Engineer: A single tryptophan sits among the basic side chains of this mostly helical site on the ArpU family phage transcriptional regulator from Lactobacillus pasteurii.

The target is: MGIDDIETTKNVKSFFESDFWHYVQQGGIHPNQLSSPQLDGISAHTNINGLESSLINQMNKADRAQYLATTILIALFDCSDFEYERHKTIMHRLFVKHMTQEQVCISLNFSQYQLRKQLTLGCIEFAERLNYWRIKRDATELPNLIVEKTNDI

Our 88-residue starting minibinder is: QPMSSDDFLDRIMDRLAARRRSGSSSSAASPASPKNRSTFAERFNRRYGSDDPELALELYEELLAIFGISPSEFDEVFDEVEEEVEAQ

Modelled complex:
């Protein structure tokens, strides 16, 4: 059984580019800031007129988004961060701090080849950690990012 | 479930979420804690094994920003969970 490194990495990158930040924004609104529909800054679901019945419903939705975001963070923190396996650091700098690959290479004293190799391994590790934690925390809205190779030989 | 016998961070996150839902952790940022940043990095890395204390500090600041909590709120939760784990 083999993991498709390329497709799994693409899934992880896409996930951090959109879904992660959506949950962070939706769940990171402090309760003392909920007195108005400032949540409409989160555009993924702005159906306030359709499903919105009360401020309590908005708070429950934000609580769930925060729960999903914390699950993602737990999975990221579970990744390796030793000498050659700087997976947590690489992904944090690329996906959270939005550094370029060249900037990360300079900051870690990695060659571009080493960075690309370790980023691929890190994304696979993250996908496996996320799949474990999403099930353990019953956070099944989070996707399984793992892609397995087809066995059409 | 061999990947995680230590659910320390899971407990931290659940405790923070519970404080948000109850609305009880509304104390404003406390400027009086001189130990927040360096002590957090040391304690976090003891449990999560990062070679980079700067990463621990960056994650700490990001958690404060993401969840809109004060350093003192975070430190209270961290202390509570640490005490529970050590008492087990």
């Amino acid at each position: 059984m083999g993991i498709d490194d390329i497709e799994t990495t693409k899934n992880v990158k896409s996930f951090f580019e959109s879904d992660f930040w959506h949950y962070v924004q939706q769940g990171g609104i402090h309760p003392n800031q909920l007195s108005s529909p400032q949540l409409d800054g989160i555009s993924a679901h702005t159906n306030i007129n359709g499903l919105e019945s009360s401020l309590i419903n908005q708070m429950n939705k934000a609580d769930r988004a925060q729960y999903l975001a914390t699950t993602i963070l737990i999975a990221l923190f579970d990744c390796s961060d030793f000498e050659y396996e700087r997976h947590k650091t690489i992904m944090h700098r690329l996906f959270v701090k939005h550094m370029t690959q060249e900037q990360v290479c300079i900051s870690l004293n990695f060659s571009q080849y080493q960075l690309r190799k370790q980023l691929t391994l890190g994304c696979i590790e993250f996908a496996e950690r996320l799949n474990y934690w999403r099930i353990k925390r019953d956070a099944t809205e989070l996707p399984n990012l793992i892609v397995e190779k087809t066995n059409d030989i | 479930q061999p990947m995680s016998s230590d659910d320390f961070l899971d407990r931290i996150m659940d405790r923070l979420a519970a404080r948000r839902r109850s609305g009880s952790s509304s104390s404003a940022a406390s400027p009086a804690s001189p130990k927040n940043r360096s002590t957090f990095a040391e304690r976090f890395n003891r449990r999560y094994g990062s070679d980079d204390p700067e990463l621990a500090l960056e994650l700490y600041e990001e958690l404060l920003a993401i969840f809109g909590i004060s350093p003192s709120e975070f430190d209270e939760v961290f202390d509570e969970v640490e005490e529970e784990v050590e008492a087990q």

Analyst: All structures and binding effects here are computed, not measured.

Engineer: Take p.Asp6Ala+p.Asp10Glu+p.Glu58Asp. In binder helix 1, Asp6 has no stable contact, while Asp10 meets target Ile74, Trp133 and Arg137. Glu58, in helix 3, rests against target His92.

Analyst: Predicted affinity increases, making this the current lead. Ala6 reaches target Asp78 and Trp133, Glu10 adds a salt bridge to Lys136, and Asp58 retains His92. Glutamate's extra reach may help, though no change is tested alone.

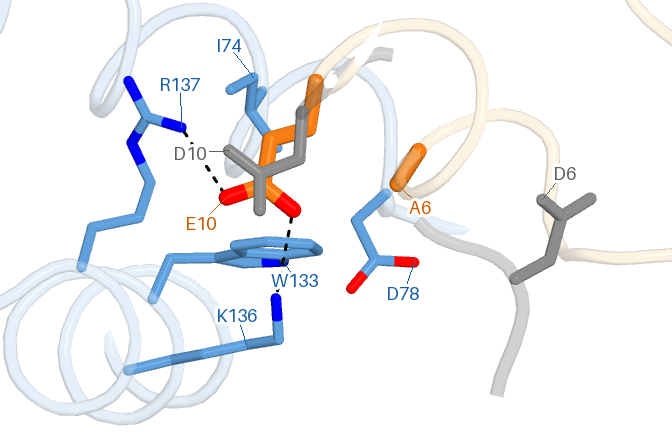
Changes p.Asp10Glu+p.Asp6Ala near target Asp78, Trp133, Lys136 and Arg137, with old side chains gray, new ones orange and target residues blue. In every panel, a dashed line is a polar contact in that particular model; some don't hold up in repeat predictions, and the text doesn't count them.

Engineer: What about p.Leu9Glu+p.Ile66Ser+p.Phe67Tyr? Leu9 lies against target Ile74 and Phe77. In helix 3, Ile66 and Phe67 both touch target Gln66, and Phe67 also meets Thr70.

Analyst: Predicted binding is greatly reduced, and no reliable binding arrangement emerges. All three changes make nonpolar contacts more polar, which probably makes them costlier to bury.

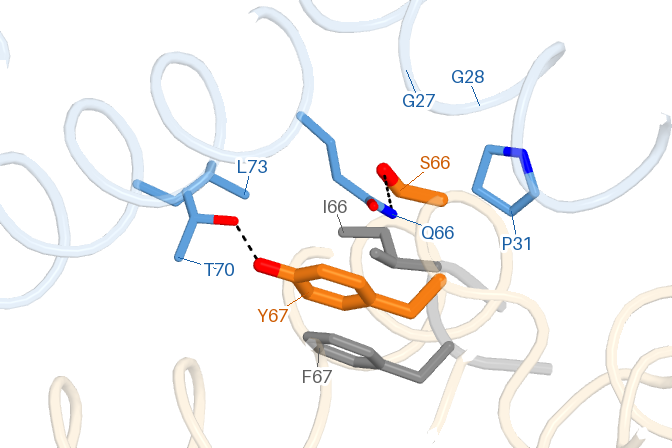
Changes p.Ile66Ser+p.Phe67Tyr near target Gln66, Thr70 and Leu73.

Engineer: And p.Arg20Thr+p.Ser50Lys+p.Asp58Ile? Arg20, in helix 1, hydrogen-bonds to target His30 and the Gly27 backbone. Loop residue Ser50 grazes target Asp81, and Asp58 contacts His92.

Analyst: It underperforms in silico. Thr20 and Lys50 hold no contacts, while Ile58 stays on target His92. Lost hydrogen bonds or the lost acid could be responsible.

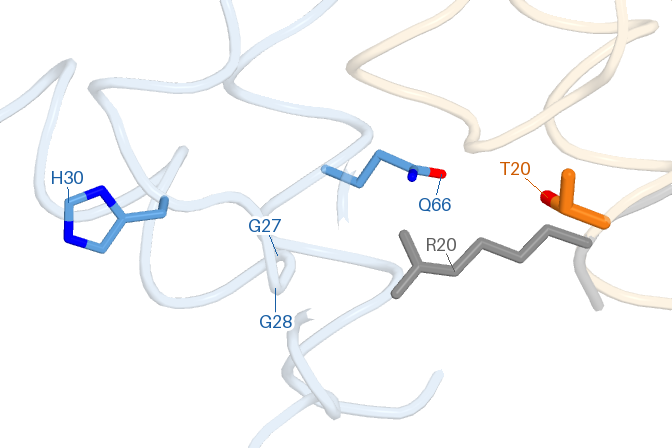
Change p.Arg20Thr near target Gly27, His30 and Gln66.

Engineer: Consider p.Asp52Arg+p.Ile66Leu. Loop residue Asp52 pairs with target Arg86 and Arg93. Ile66 touches target Gln66 and hydrogen-bonds to it through its backbone.

Analyst: Predicted binding is improved, and this becomes the current lead. Arg52 forms salt bridges with target Asp81 and Glu83 and bonds to the Asp81 backbone. Leu66 keeps its backbone bond. Engaging that acidic loop plausibly outweighs sitting beside the positive Arg86.

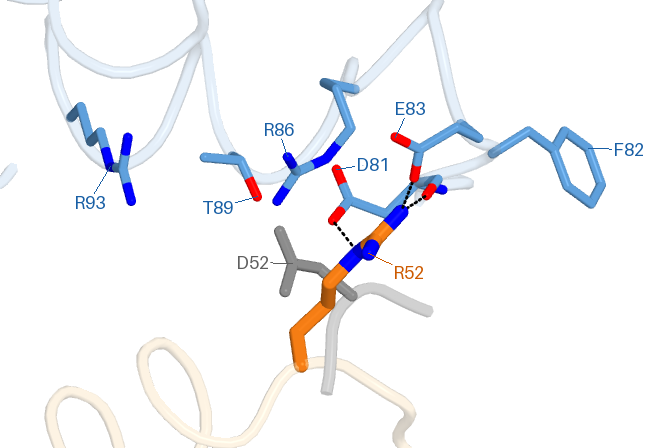
Change p.Asp52Arg near target Asp81, Glu83, Arg86 and Arg93.

Engineer: How does p.Ser25His+p.Ala65Val fare? Loop residue Ser25 has no partner, and Ala65, in helix 3, only brushes target Ile29.

Analyst: Predicted binding is essentially unchanged, so the current lead stays. Neither new residue holds onto the target, suggesting both positions are peripheral.

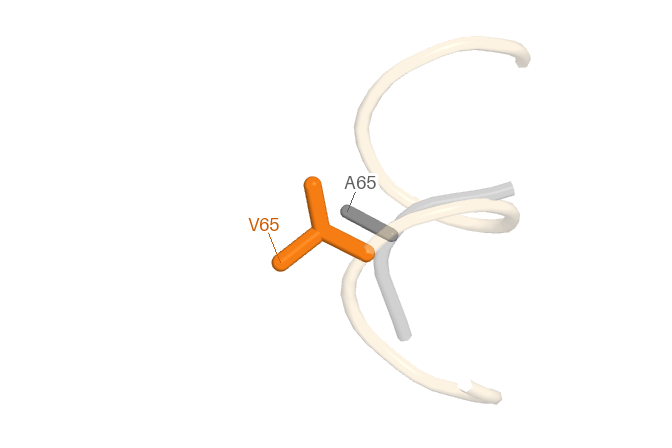
Change p.Ala65Val, with no target residue close enough to draw.

Engineer: Next is p.Leu9Asn+p.Glu10Arg+p.Phe67Trp. Leu9 covers target Ile74 and Phe77, Glu10 bridges to Lys136 and Arg137, and Phe67 leans on Gln66.

Analyst: Predicted affinity decreases sharply, and the binder docks differently. Asn9 loses contact, Arg10 moves to target Met59, and Trp67 lies against Val24, Gly27, Gly28 and Gln66. Likely causes are a lost hydrophobic contact and a positive charge unsuited to the basic patch.

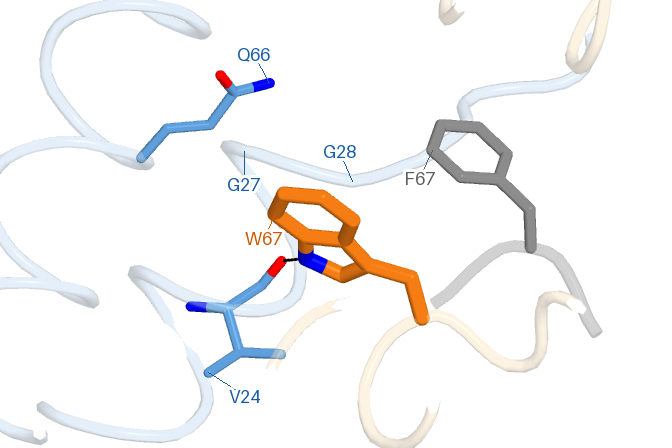
Change p.Phe67Trp near target Val24, Gly27, Gly28 and Gln66, with the old binder laid onto the new pose.

Engineer: What of p.Met13Trp+p.Asp14Trp+p.Leu55His? In helix 1, Met13 nestles against target Thr70, Leu73 and Ile74, and Asp14 pairs with Arg137. Leu55, in helix 3, meets target Phe77, Lys88 and His92.

Analyst: It underperforms badly in silico, with no trustworthy placement. The tryptophans may crowd the interface, while the changes also remove an acid and make a nonpolar contact polar.

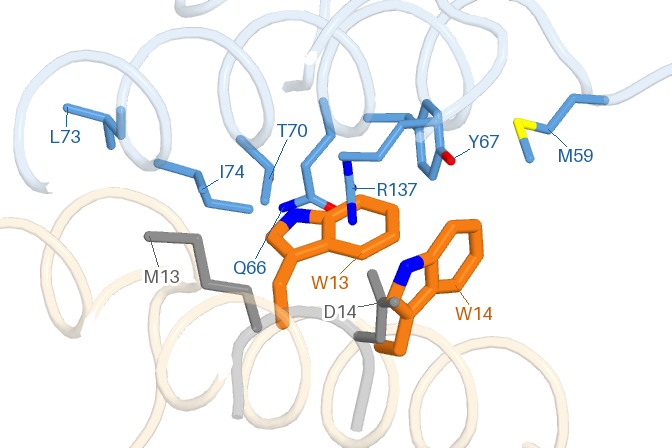
Changes p.Met13Trp+p.Asp14Trp, laid onto the earlier pose, near target Thr70, Leu73, Ile74 and Arg137.

Engineer: Now p.Arg20Thr+p.Ala28Ser. Arg20 bonds to the target's Gly27 backbone and touches Gln66, while loop residue Ala28 has no partner.

Analyst: Predicted affinity holds about level, and the current lead stays. Neither new residue makes a lasting contact. Arg20 seems dispensable here, so the earlier drop with Thr20 may reflect the accompanying changes.

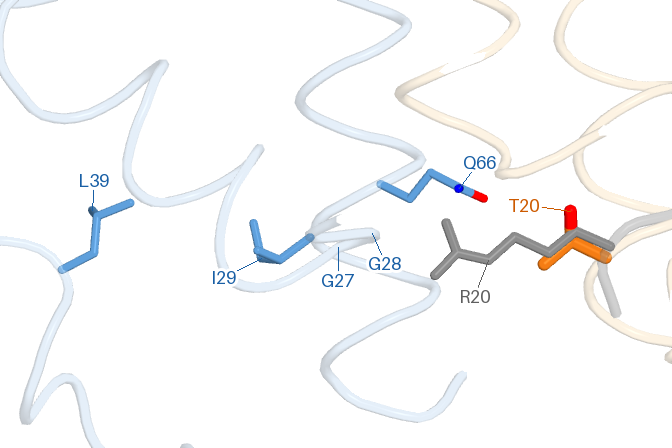
Change p.Arg20Thr near target Gly27, Ile29 and Gln66.

Engineer: Then p.Ala29Glu+p.Leu55Tyr+p.Leu59Ser? Loop residue Ala29 is free of the target. Leu55 and Leu59, in helix 3, both contact target Phe77.

Analyst: Predicted binding is much reduced. Glu29 stays free, Tyr55 moves to target Arg86 and Ser59 to His92, and binder Met13 loses Leu73 and Ile74. Removing both leucines from Phe77 probably unseats the helices.

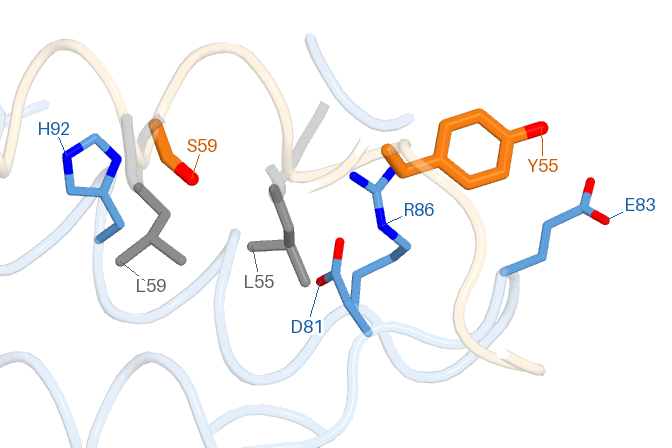
Changes p.Leu55Tyr+p.Leu59Ser near target Arg86 and His92, with the old binder laid onto the new pose.

Engineer: And p.Arg20Lys+p.Arg52Glu+p.Asp58Ile? Arg20 bonds to target Gly27, Arg52 pairs with Asp81 and Glu83, and Asp58 touches His92.

Analyst: There is a large decrease in predicted affinity. Lys20 only skims target Gln66, Glu52 pairs with Arg86 and Arg93, and Ile58 keeps His92. Leaving the acidic loop may be costly, although Ile58 has now appeared in two weaker predictions.

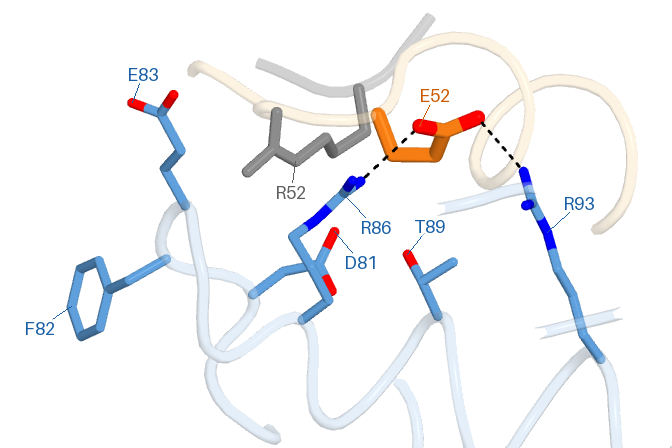
Change p.Arg52Glu near target Asp81, Glu83, Arg86 and Arg93.

Engineer: What happens with p.Ala28Ile+p.Leu66Met? Ala28 has no partner, and Leu66 makes a backbone hydrogen bond to target Gln66.

Analyst: Predicted binding is about the same, so neither change is kept. Ile28 stays unengaged. Met66 retains the bond and adds target Ala69 and Leu73, but binder Glu62 loses its salt bridge to Lys97, perhaps offsetting that gain.

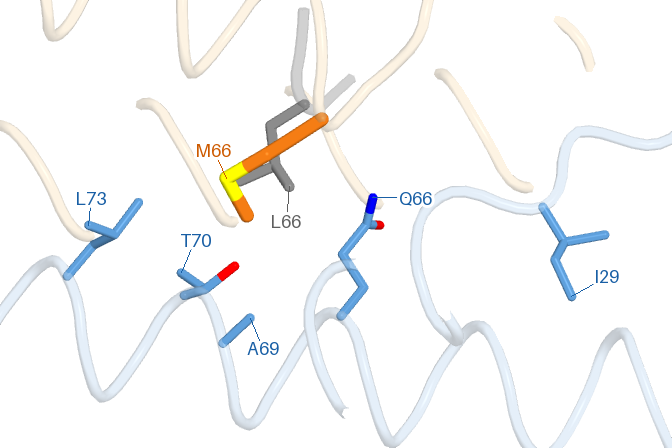
Change p.Leu66Met near target Gln66, Ala69 and Leu73.

Engineer: Take p.Asp14Glu+p.Ser26Leu+p.Glu62Ile. Asp14 pairs with target Arg137, and loop residue Ser26 is unengaged. Glu62, in helix 3, hydrogen-bonds to target His92 and bridges to Lys97.

Analyst: This variant heavily underperforms in silico. Glu14 keeps its salt bridge and Leu26 finds no partner, while Ile62 merely grazes target Leu73 and Val96. The likeliest cause is that isoleucine cannot replace glutamate's polar bonds.

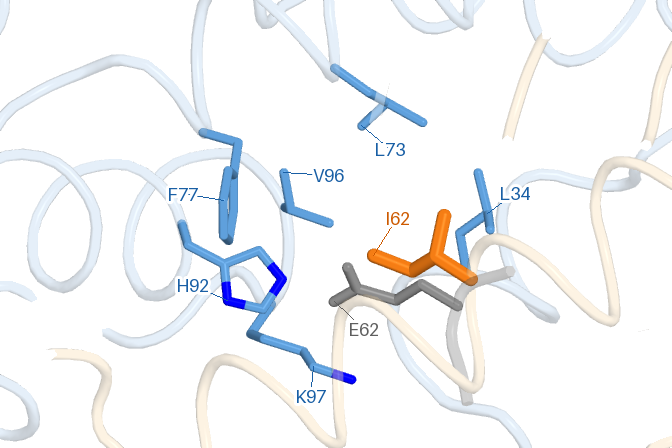
Change p.Glu62Ile near target Leu73, His92, Val96 and Lys97.

Engineer: How about p.Ala17Gln+p.Ser38Gln+p.Asp51Glu? Ala17, in helix 1, brushes target Gln66. Ser38, in helix 2, and loop residue Asp51 have no stable contacts.

Analyst: It outperforms in silico and becomes the current lead. Gln17 bonds to the target's Asp63 backbone and lies against Gln66 and Tyr67. Glu51 reaches Phe77 and pairs with Lys88, Gln38 stays unengaged, and binder Phe44 gains Phe77. Longer side chains at 17 and 51 probably span gaps, though their shares are unresolved.

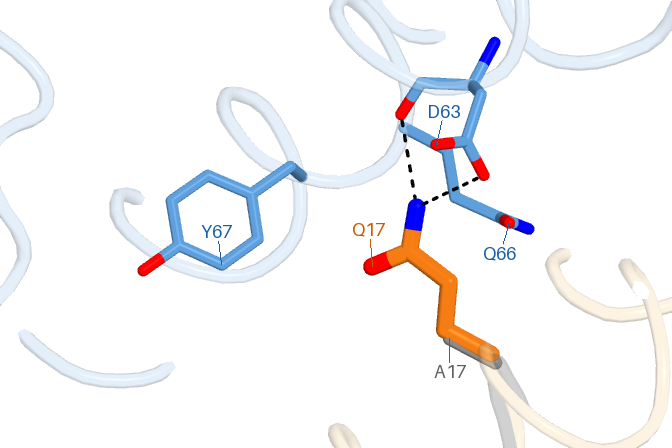
Change p.Ala17Gln near target Asp63, Gln66 and Tyr67.

Engineer: Consider p.Arg52Asp+p.Gln88Glu. Arg52 engages target Asp81 and Glu83, while the binder's terminal Gln88 has no partner.

Analyst: Predicted affinity decreases. Asp52 regains target Arg86 and Arg93 but sits near the like-charged Asp81, and binder Phe44 and Glu51 lose Phe77. Glu88 contacts nothing, so this is the clearest hint that position 52 prefers arginine to an acid.

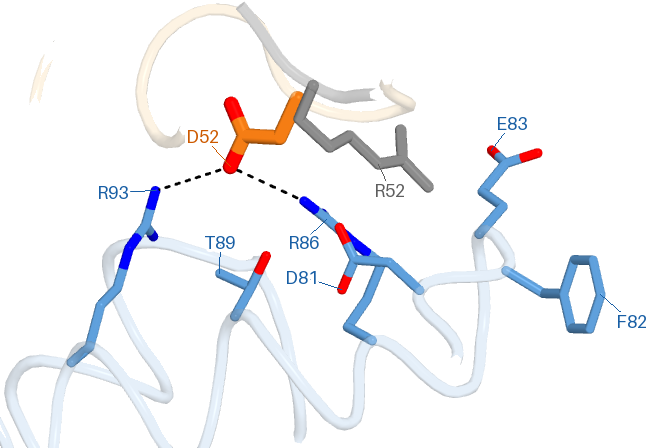
Change p.Arg52Asp near target Asp81, Glu83, Arg86 and Arg93.

Engineer: And p.Ser5Val+p.Leu9Met+p.Glu62Tyr? In helix 1, Ser5 skims target Phe77 and Leu9 rests on it. Glu62 hydrogen-bonds to target His92.

Analyst: Predicted binding is markedly reduced. Val5 and Met9 both contact target Phe77, which binder Glu51 loses, and Tyr62 leaves His92 for Leu73. Losing the His92 bond is again suspect, though the other changes may contribute.

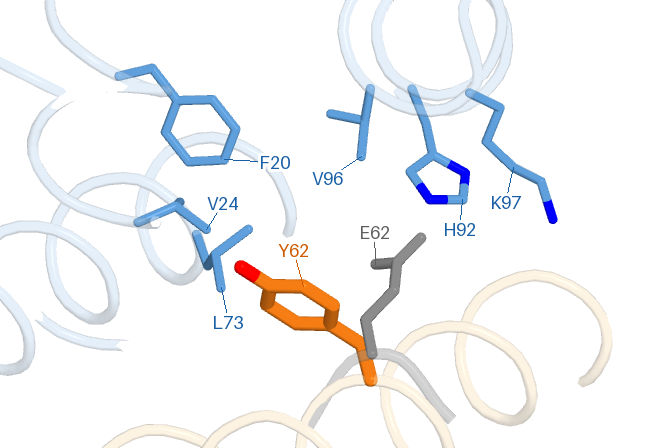
Change p.Glu62Tyr near target Leu73, His92, Val96 and Lys97.

Engineer: Which design comes out best overall?

Analyst: The one carrying p.Asp6Ala+p.Asp10Glu+p.Ala17Gln+p.Ser38Gln+p.Asp51Glu+p.Asp52Arg+p.Glu58Asp+p.Ile66Leu. Its predicted binding is far better than the starting design's, with a confidently modelled interface.

Its sequence is: QPMSSADFLERIMDRLQARRRSGSSSSAASPASPKNRQTFAERFNRRYGSERPELALDLYEELLALFGISPSEFDEVFDEVEEEVEAQ

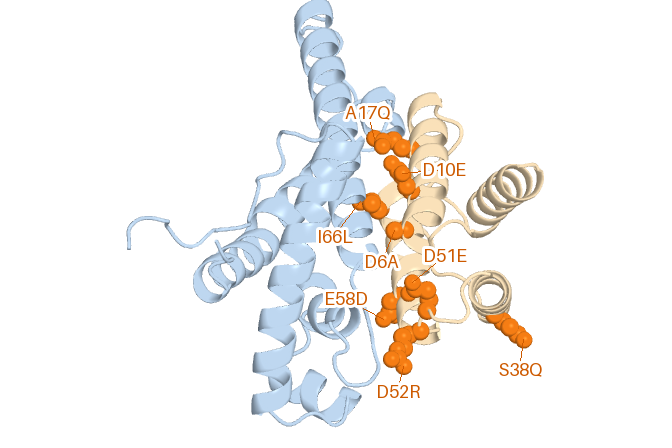
The final complex, with the target pale blue, the binder pale orange and side chains that differ from the start as orange spheres.

Engineer: So what does this target want from a binder?

Analyst: The predictions favor a nonpolar center, with binder Leu9, Met13, Phe44 and Leu59 covering target Thr70, Leu73, Ile74 and Phe77, and Leu55 alongside. Leucine or methionine serves at binder position 66, beside Phe67.

Around that center, they favor binder acids at 10 and 14 for target Lys136 and Arg137, Glu51 for Lys88, and Asp58 and Glu62 for His92. Binder Arg52 suits target Asp81 and Glu83, and Gln17 suits the Asp63 backbone and Tyr67.

They disfavor polar or much bulkier replacements in the center, a positive charge at binder position 10, an acid at 52, and giving up the acids at 58 or 62. Because the changes come in groups, each individual preference remains an inference.